Researcher: A tryptophan sits on a strand near the N terminus of this bacterial plasmid stabilization protein, with helices alongside it. What does that surface want from an antibody Fv?

The target is: MKIIWSPLSLERAGEIADYIALDKTTAAVEWIEALFDKVEILKSSPEIARIVPESSREDIRELLFGNYRIVYLVNQNQISILTIRHGKQIMPIDELQA

The starting design is: VH: QVQLQESGPGLVKPSETLSLTCTVSGGSVSESDVQWGWIRQPPGKGLEWIGSILNEVTTVYNPSLKSRVTISVDTSKNQFSLKMNSMTAADTAVYYCARDLGGFVIVYDDDDDDYEEYWGQGTLVTVSS VL: QSALTQPPSVSGAPGQRVAISCTGSSARIVLLPFSHWYQQLPRTAPKLLIYGSNKRPSGVPDRFSGSQSGTSASLVITGLQPEDEADYFCQSFQLKLLSAVFGTGTKVTVL

Folding the sequences together gives this model.
């Protein structure tokens, strides 16, 4: 099982880390490390998280990480990280495309 | 074994467009989850990533170059290409193509996989009037 | 200003240990948990030496090792040999800009 990060998901992770770094650089580094560690659980448990409510697809799921939603697509041998959004943000449907 | 070979003009006039092609042998430019990249190095200086393409269509470019760079794939010739507009003397460099240059984060679940990265030999492009 | 700063040069006698640092110049620039290292011999293409902060591709001697902590990475060469005289570059990735970033480069001289 491999995990592929989309360009959008990496850009979103970087934006969040930059926001955290405005307060404390070490917190931003710790957040990024924790994010990657959290996503690693999907290698052994790809369907551990709930189906994204805004999507009608069973193959699009979200993993909760603090106040953020990590949205991913499940395929046979691949997990694609599609986007990361704050839990209070509206989820744009166009970000749920692989 | 995968091999990469750059081809294109060695001399470009100021304000013109550079067009380089990388021919891939021993592998396919259409291989899924493989990144194809362009890197340059001015003589006696460091390395600068230009951009990469993933899965034939997903491109990411160095922000400082993005407005004048295009990377594309030609599957029928097993090639990928760099176009760079508005060349100046500052763009004189050795240009490299590469397979799996680290422009994206890709995580594999098989820890025994060797990471494979292949570079072309490089081609000098001089921008001179 | 480069995003990743390396010392311009280091030197050592054969058999000695040398270390090369690679440090992000601001909080935004190097936020990945890993880095890559390249060796470039004169008039040749760069060669991947270390990937994922501390892993060696096949064919790279175990006297080369890498590590990373926070925004700083290090390449260590033990048992320095004359053929190790080369330029060395670190590379990381700026997540927000989706940009690969190379360090400023370090020339290793074997005395």
């Amino acid at each position: 099982m491999k995990i592929i990060w989309s360009p959008l998901s990496l850009e979103r992770a970087g934006e969040i880390a930059d926001y955290i770094a405005l307060d404390k650089t070490t917190a931003a580094v710790e957040w990024i490390e924790a994010l990657f560690d959290k996503v690693e659980i999907l290698k052994s448990s790809p369907e551990i998280a709930r189906i994204v409510p805004e999507s009608s697809r069973e193959d699009i799921r979200e993993l909760l990480f603090g106040n953020y939603r990590i949205v991913y697509l499940v395929n046979q041998n691949q997990i694609s990280i599609l986007t990361i959004r704050h839990g209070k943000q509206i989820m744009p449907i166009d970000e749920l495309q692989a | 074994q995968v091999q990469l070979q750059e081809s294109g003009p060695g001399l470009v006039k100021p304000s013109e467009t550079l067009s380089l092609t990388c021919t891939v042998s021993g592998g396919s430019v259409s291989e899924s989850d493989v990144q194809w990249g362009w890197i340059r190095q001015p003589p006696g200086k460091g390395l600068e990533w230009i951009g990469s393409i993933l899965n034939e269509v997903t491109t990411v470019y160095n922000p400082s170059l993005k407005s004048r760079v295009t990377i594309s794939v030609d599957t029928s010739k097993n090639q990928f290409s760099l176009k760079m507009n508005s060349m100046t003397a500052a763009d004189t460099a050795v240009y490299y193509c590469a397979r799996d240059l680290g422009g994206f984060v890709i995580v594999y679940d098989d820890d025994d996989d060797d990471y494979e990265e292949y570079w072309g030999q490089g081609t000098l492009v001089t921008v001179s009037s | 200003q480069s995003a990743l700063t390396q010392p311009p040069s280091v030197s050592g006698a054969p058999g000695q240990r040398v270390a090369i640092s690679c440090t992000g110049s601001s909080a935004r620039i190097v936020l990945l948990p890993f880095s890559h290292w390249y060796q470039q011999l004169p008039r040749t293409a760069p060669k991947l030496l270390i990937y994922g902060s501390n892993k060696r591709p096949s064919g790279v001697p175990d006297r080369f090792s890498g590590s990373q902590s926070g925004t700083s990475a290090s390449l260590v060469i033990t048992g320095l040999q004359p053929e190790d005289e080369a330029d060395y570059f670190c590379q990381s990735f700026q997540l927000k800009l989706l940009s690969a970033v190379f360090g400023t480069g370090t020339k290793v001289t074997v005395l």

Modeller: The structures and outcomes here are all computed, so they are plausible predictions that no measurement has confirmed. H: and L: mark the binder's heavy and light chains, target residues have no prefix, and numbering is sequential along each chain.

Researcher: What happens with L:R28Y in CDR-L1 and L:L95Y in CDR-L3?

Modeller: L:R28 has no lasting contact, while L:L95 rests on the helical residues L10, G14 and I32. Computed binding is about level, so neither mutation is kept. L:Y95 has the same partners as leucine, and L:Y28 only brushes the patch around A17.

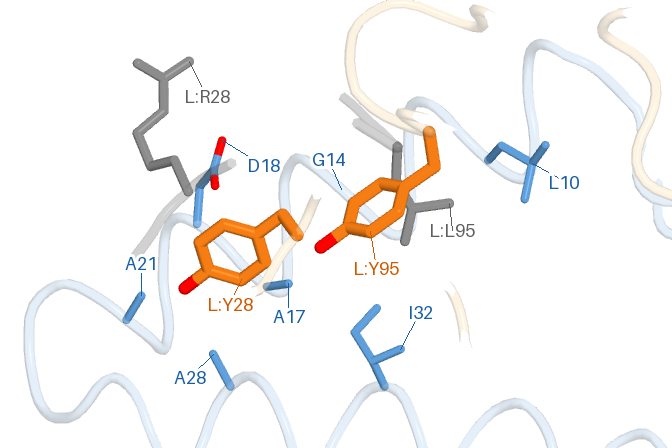
L:L95Y and L:R28Y, with old side chains gray, new ones orange, and target residues including L10, A17 and I32 blue. In every panel, a dashed line is a polar contact in that particular model; the description keeps to bonds found in a majority of the models.

Researcher: And H:I106N with H:V107I, in CDR-H3?

Modeller: The original pair skims the strand from K2 to I4. This mutant is predicted to bind worse and is dropped. It has no reliable pose, so contacts cannot explain the loss.

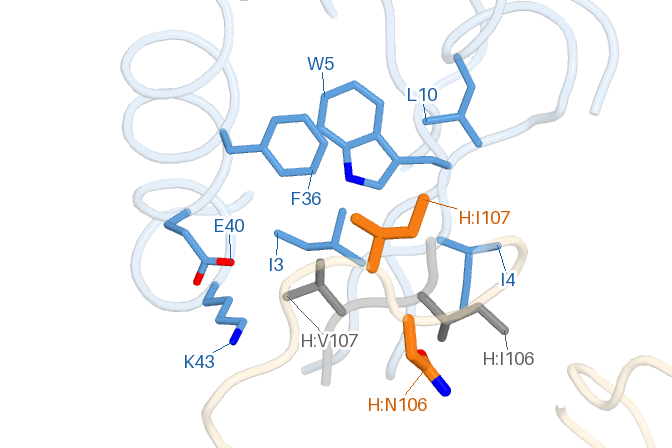
H:V107I and H:I106N laid onto the earlier pose, near I3, I4 and W5.

Researcher: What about H:Y108F with L:R28G?

Modeller: H:Y108 grazes M1, K2 and K43, and L:R28 has no steady partner. Predicted binding hardly moves, and the starting design stays. H:F108 hydrogen-bonds to K43 through its backbone, which requires no hydroxyl.

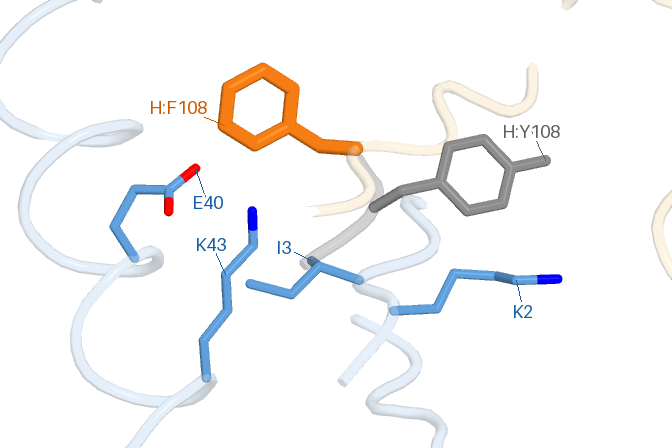
H:Y108F beside K2, I3, E40 and K43.

Researcher: And H:Y108W with L:L31F?

Modeller: The same tyrosine goes, along with a leucine lightly touching A17, V29 and I32. Computed binding is again much the same, and neither is retained. H:W108 also makes the backbone bond to K43, suggesting the type of ring matters little, while L:F31 finds no steady contact.

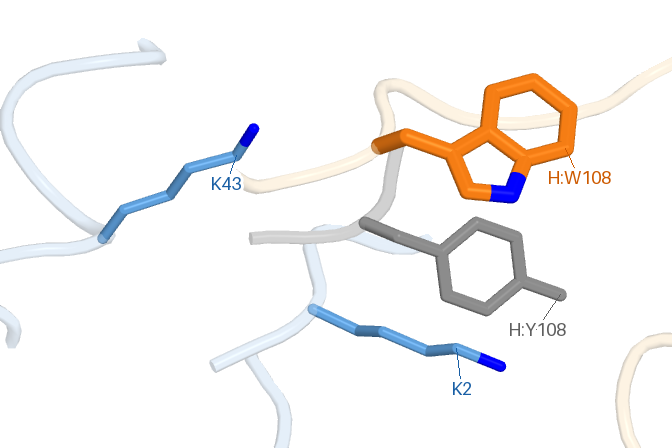
H:Y108W beside K2 and K43.

Researcher: How does H:I106E with L:L95H fare?

Modeller: H:I106 brushes I3 and I4, and L:L95 covers L10, G14 and I32. The result is a predicted loss, so both are discarded. The pose is uncertain, but polar side chains may suit these nonpolar neighbours poorly.

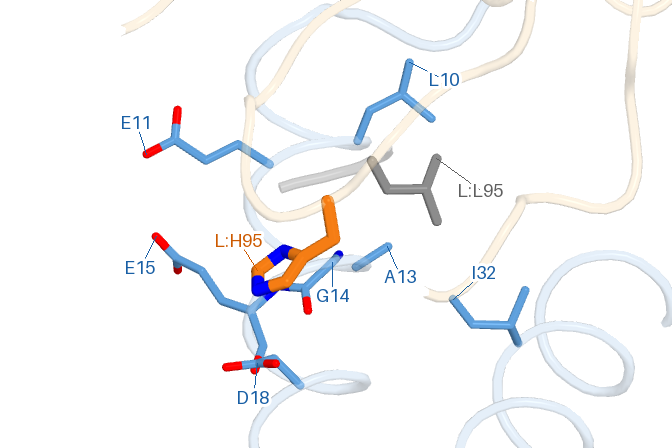
L:L95H among L10, G14 and I32.

Researcher: What about L:R28G with L:P33I?

Modeller: In CDR-L1, the arginine holds nothing steadily and the proline lies against F36. Computed binding goes up, making this the best design so far. L:I33 packs against I32, which L:L95 lets go, and L:G28 has no partner. L:R28G also appears in a neutral mutant, so the isoleucine is the likelier contributor, though it is not tested alone.

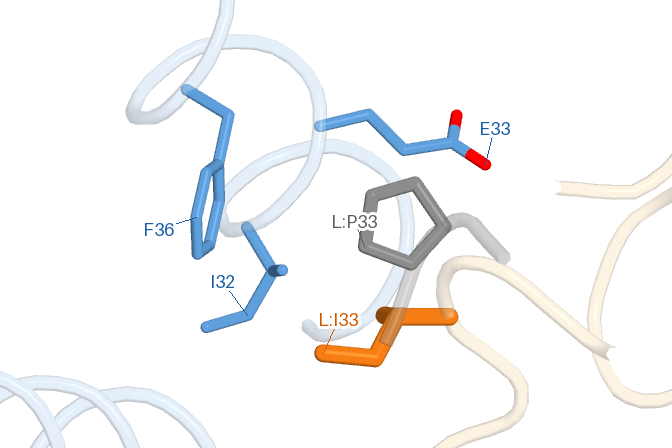
L:P33I beside I32, E33 and F36.

Researcher: From that design, what do H:V105K and L:I29Y do?

Modeller: H:V105 lightly touches I4 and W5, and L:I29 rests on A21. There is a large predicted loss, and neither is kept. No dependable pose emerges, though placing a charge against that hydrophobic stretch of strand could be costly.

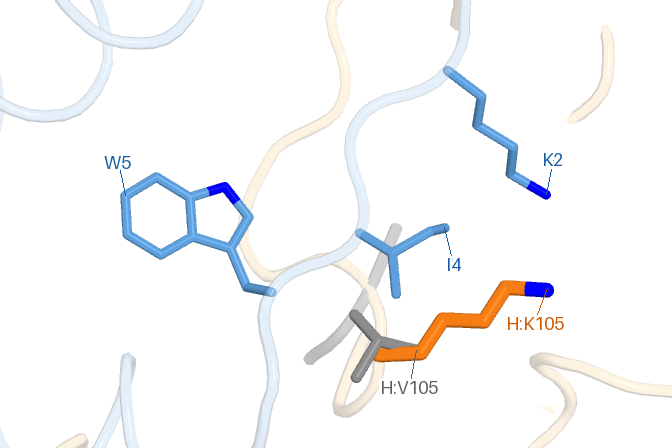
H:V105K near K2, I4 and W5.

Researcher: And L:I29V with L:L95V?

Modeller: The old residues contact A21 and L10, respectively. Computed binding goes down, so both stay as they are. Shorter side chains may fail to reach the helix, but the mutant cannot be placed with confidence.

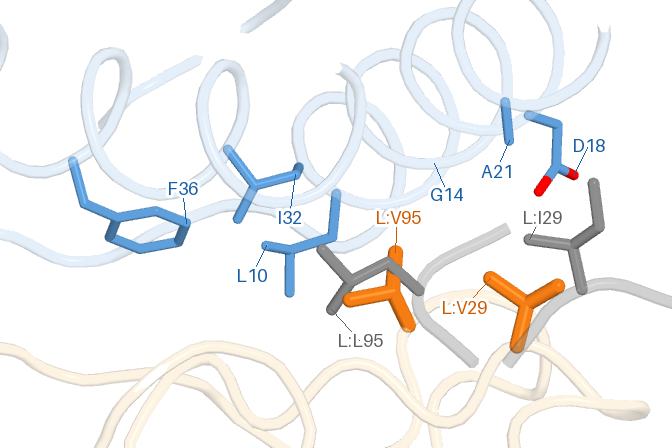
L:L95V and L:I29V near L10, G14 and A21.

Researcher: What comes of H:V107W with H:Y108S?

Modeller: H:V107 sits against I3, and the H:Y108 backbone bonds to K43. The pair is predicted to bind worse and is set aside. With the pose unresolved, crowding by tryptophan or loss of the neighbouring aromatic ring are only possibilities.

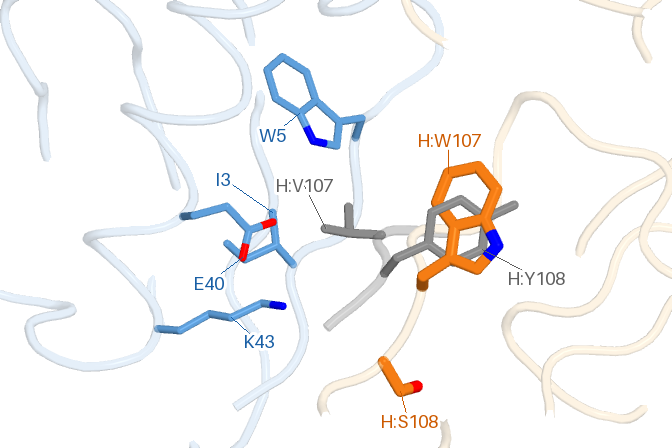
H:Y108S and H:V107W overlaid on the earlier pose, near I3, W5 and K43.

Researcher: How about L:I29T with L:F34S?

Modeller: L:I29 meets A21, and L:F34 meets F36. A predicted loss follows, leaving the best design so far unchanged. There is no trustworthy pose, but two small polar residues plausibly give up hydrophobic packing.

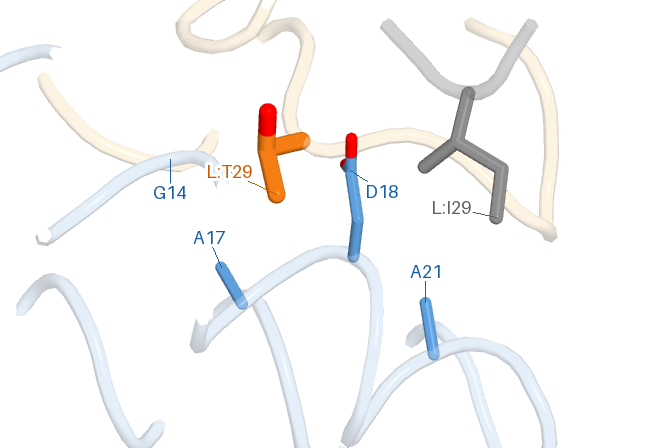
L:I29T placed on the earlier pose, near A17, D18 and A21.

Researcher: And H:F104Y with L:L95Y?

Modeller: H:F104 grazes W5 and L10, and L:L95 leans on L10. Computed binding goes down, and the mutant is dropped. Its placement is uncertain. The earlier tolerance of L:L95Y casts suspicion on the hydroxyl of H:Y104, although the surrounding design differs now.

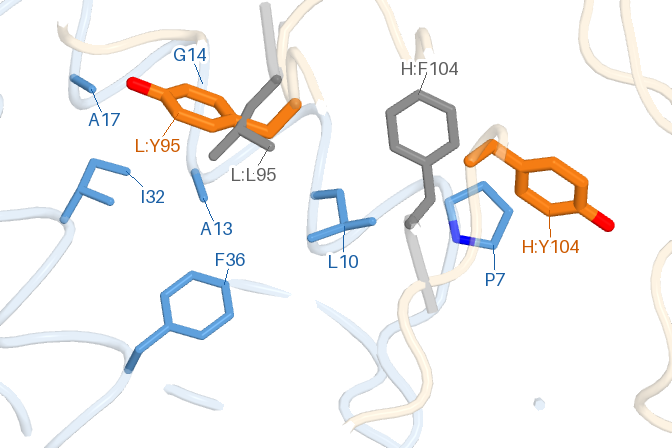
L:L95Y and H:F104Y near P7, L10 and I32.

Researcher: What do L:I33K and L:L98N do?

Modeller: L:I33 contacts I32, while L:L98 in CDR-L3 covers P7, L10 and E11. They bring a large predicted gain, and both are carried forward. L:K33 lies along F36 and forms a salt bridge with D37, a pairing that suits lysine's nonpolar stem and charged tip. L:N98 packs against P7 and hydrogen-bonds to its backbone. Elsewhere, H:V60 and H:F104 gain contact with P7, and H:V105 bonds backbone to backbone with W5. The new polar bonds may fix the Fv in position, but the credit belongs to the pair.

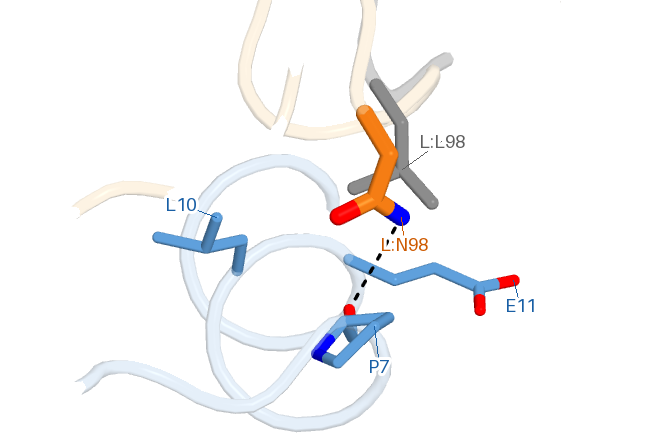
L:L98N beside P7, L10 and E11.

Researcher: What about H:V105N with L:N98T?

Modeller: H:V105 has its backbone bond and packs against W5 and L10, while L:N98 holds P7. This mutant is predicted to bind far worse and is discarded. H:N105 only brushes L10, L:T98 has no stable contact, and the pose shifts, losing the CDR-H3 backbone bonds to I3 and K43. One or both old side chains probably help hold the loop against the strand.

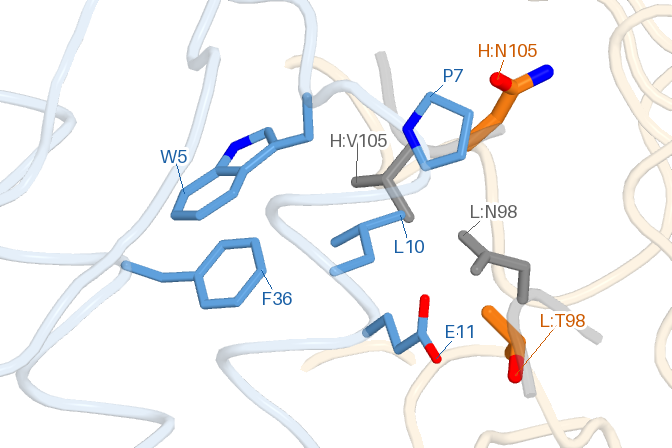
H:V105N and L:N98T near W5, P7 and L10.

Researcher: And H:V60L in CDR-H2 with L:I29W?

Modeller: H:V60 touches P7, and L:I29 now sits against A17 and A28. Computed binding goes up, and this becomes the best design so far. H:L60 stays on P7. L:W29 spreads across G14, A17, D18, A21, T25, A28 and I32, hydrogen-bonding to D18 and the G14 backbone. L:N98 also gains a bond to E11. The small helical residues seem to leave room for a broad indole ring, though neither mutation is isolated.

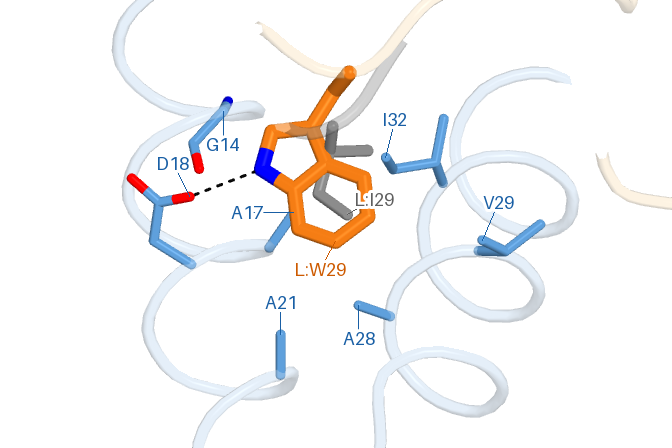
L:I29W among G14, A17, D18, A21 and A28.

Researcher: How does H:V105F with L:K33I fare?

Modeller: The valine holds W5 and L10, and the lysine holds F36 and D37. Computed binding goes down sharply, so neither mutation is kept. H:F105 makes only glancing contact and lacks the backbone bond. L:I33 touches E33 and F36 but cannot form the salt bridge. Either missing bond could contribute.

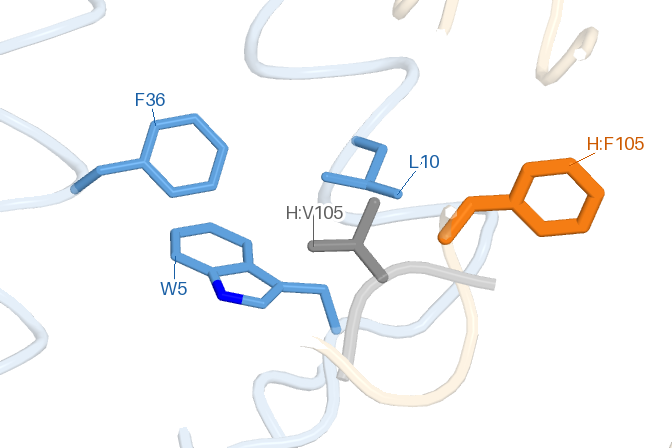
H:V105F beside W5, L10 and F36.

Researcher: And H:F104L with L:N98L?

Modeller: Both old residues pack against P7, and L:N98 bonds to E11 and the P7 backbone. The mutant is predicted to bind worse and is dropped. H:L104 still touches P7, while L:L98 rests on L10 and E11 without those bonds. H:L60 also loses P7, and L:W29 loses G14. Nonpolar packing apparently does not make up the difference.

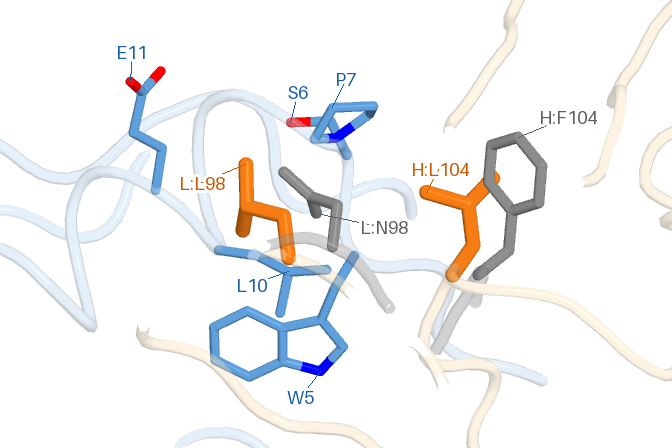
L:N98L and H:F104L near P7, L10 and E11.

Researcher: Which design is best overall?

Modeller: The one carrying H:V60L, L:R28G, L:I29W, L:P33K and L:L98N. It is predicted to bind far better than the start, with a confidently modelled interface.

Its sequence is: VH: QVQLQESGPGLVKPSETLSLTCTVSGGSVSESDVQWGWIRQPPGKGLEWIGSILNEVTTLYNPSLKSRVTISVDTSKNQFSLKMNSMTAADTAVYYCARDLGGFVIVYDDDDDDYEEYWGQGTLVTVSS VL: QSALTQPPSVSGAPGQRVAISCTGSSAGWVLLKFSHWYQQLPRTAPKLLIYGSNKRPSGVPDRFSGSQSGTSASLVITGLQPEDEADYFCQSFQLKLNSAVFGTGTKVTVL

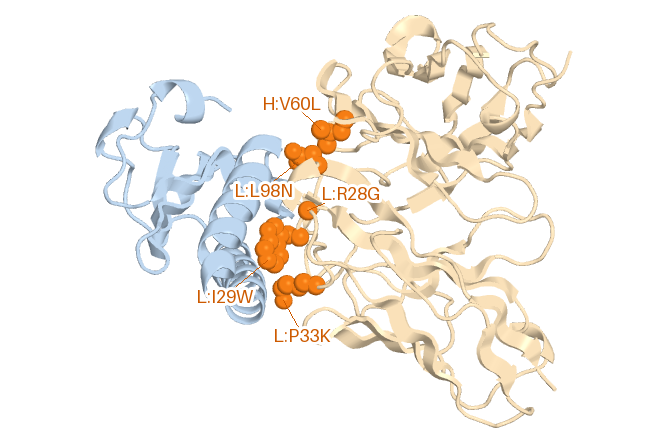
The whole final complex, with the target pale blue, the binder pale orange and side chains that differ from the start as orange spheres.

Researcher: So what does this target want from a binder?

Modeller: Along the strand, the predictions favor CDR-H3 backbone pairing, H:V105 with W5 and H:V107 with I3, with a hydrophobic H:I106 and an aromatic residue at H:108. Around P7, they favor nonpolar packing from H:L60 and H:F104 beside the hydrogen-bonding amide of L:N98. On the helices, they favor tryptophan at L:29 over the alanine-rich patch, hydrophobic L:L31, L:F34 and L:L95 around F36, and lysines at L:33 and L:96 to meet D37 and D18.

Because the mutations come in pairs, each preference is an inference. The clearest thing to avoid is replacing the compact H:V105, since charged, polar and aromatic substitutes all accompany large predicted losses. The predictions also lean against shrinking L:29, making H:106 polar, or giving up the polar bonds of L:K33 and L:N98.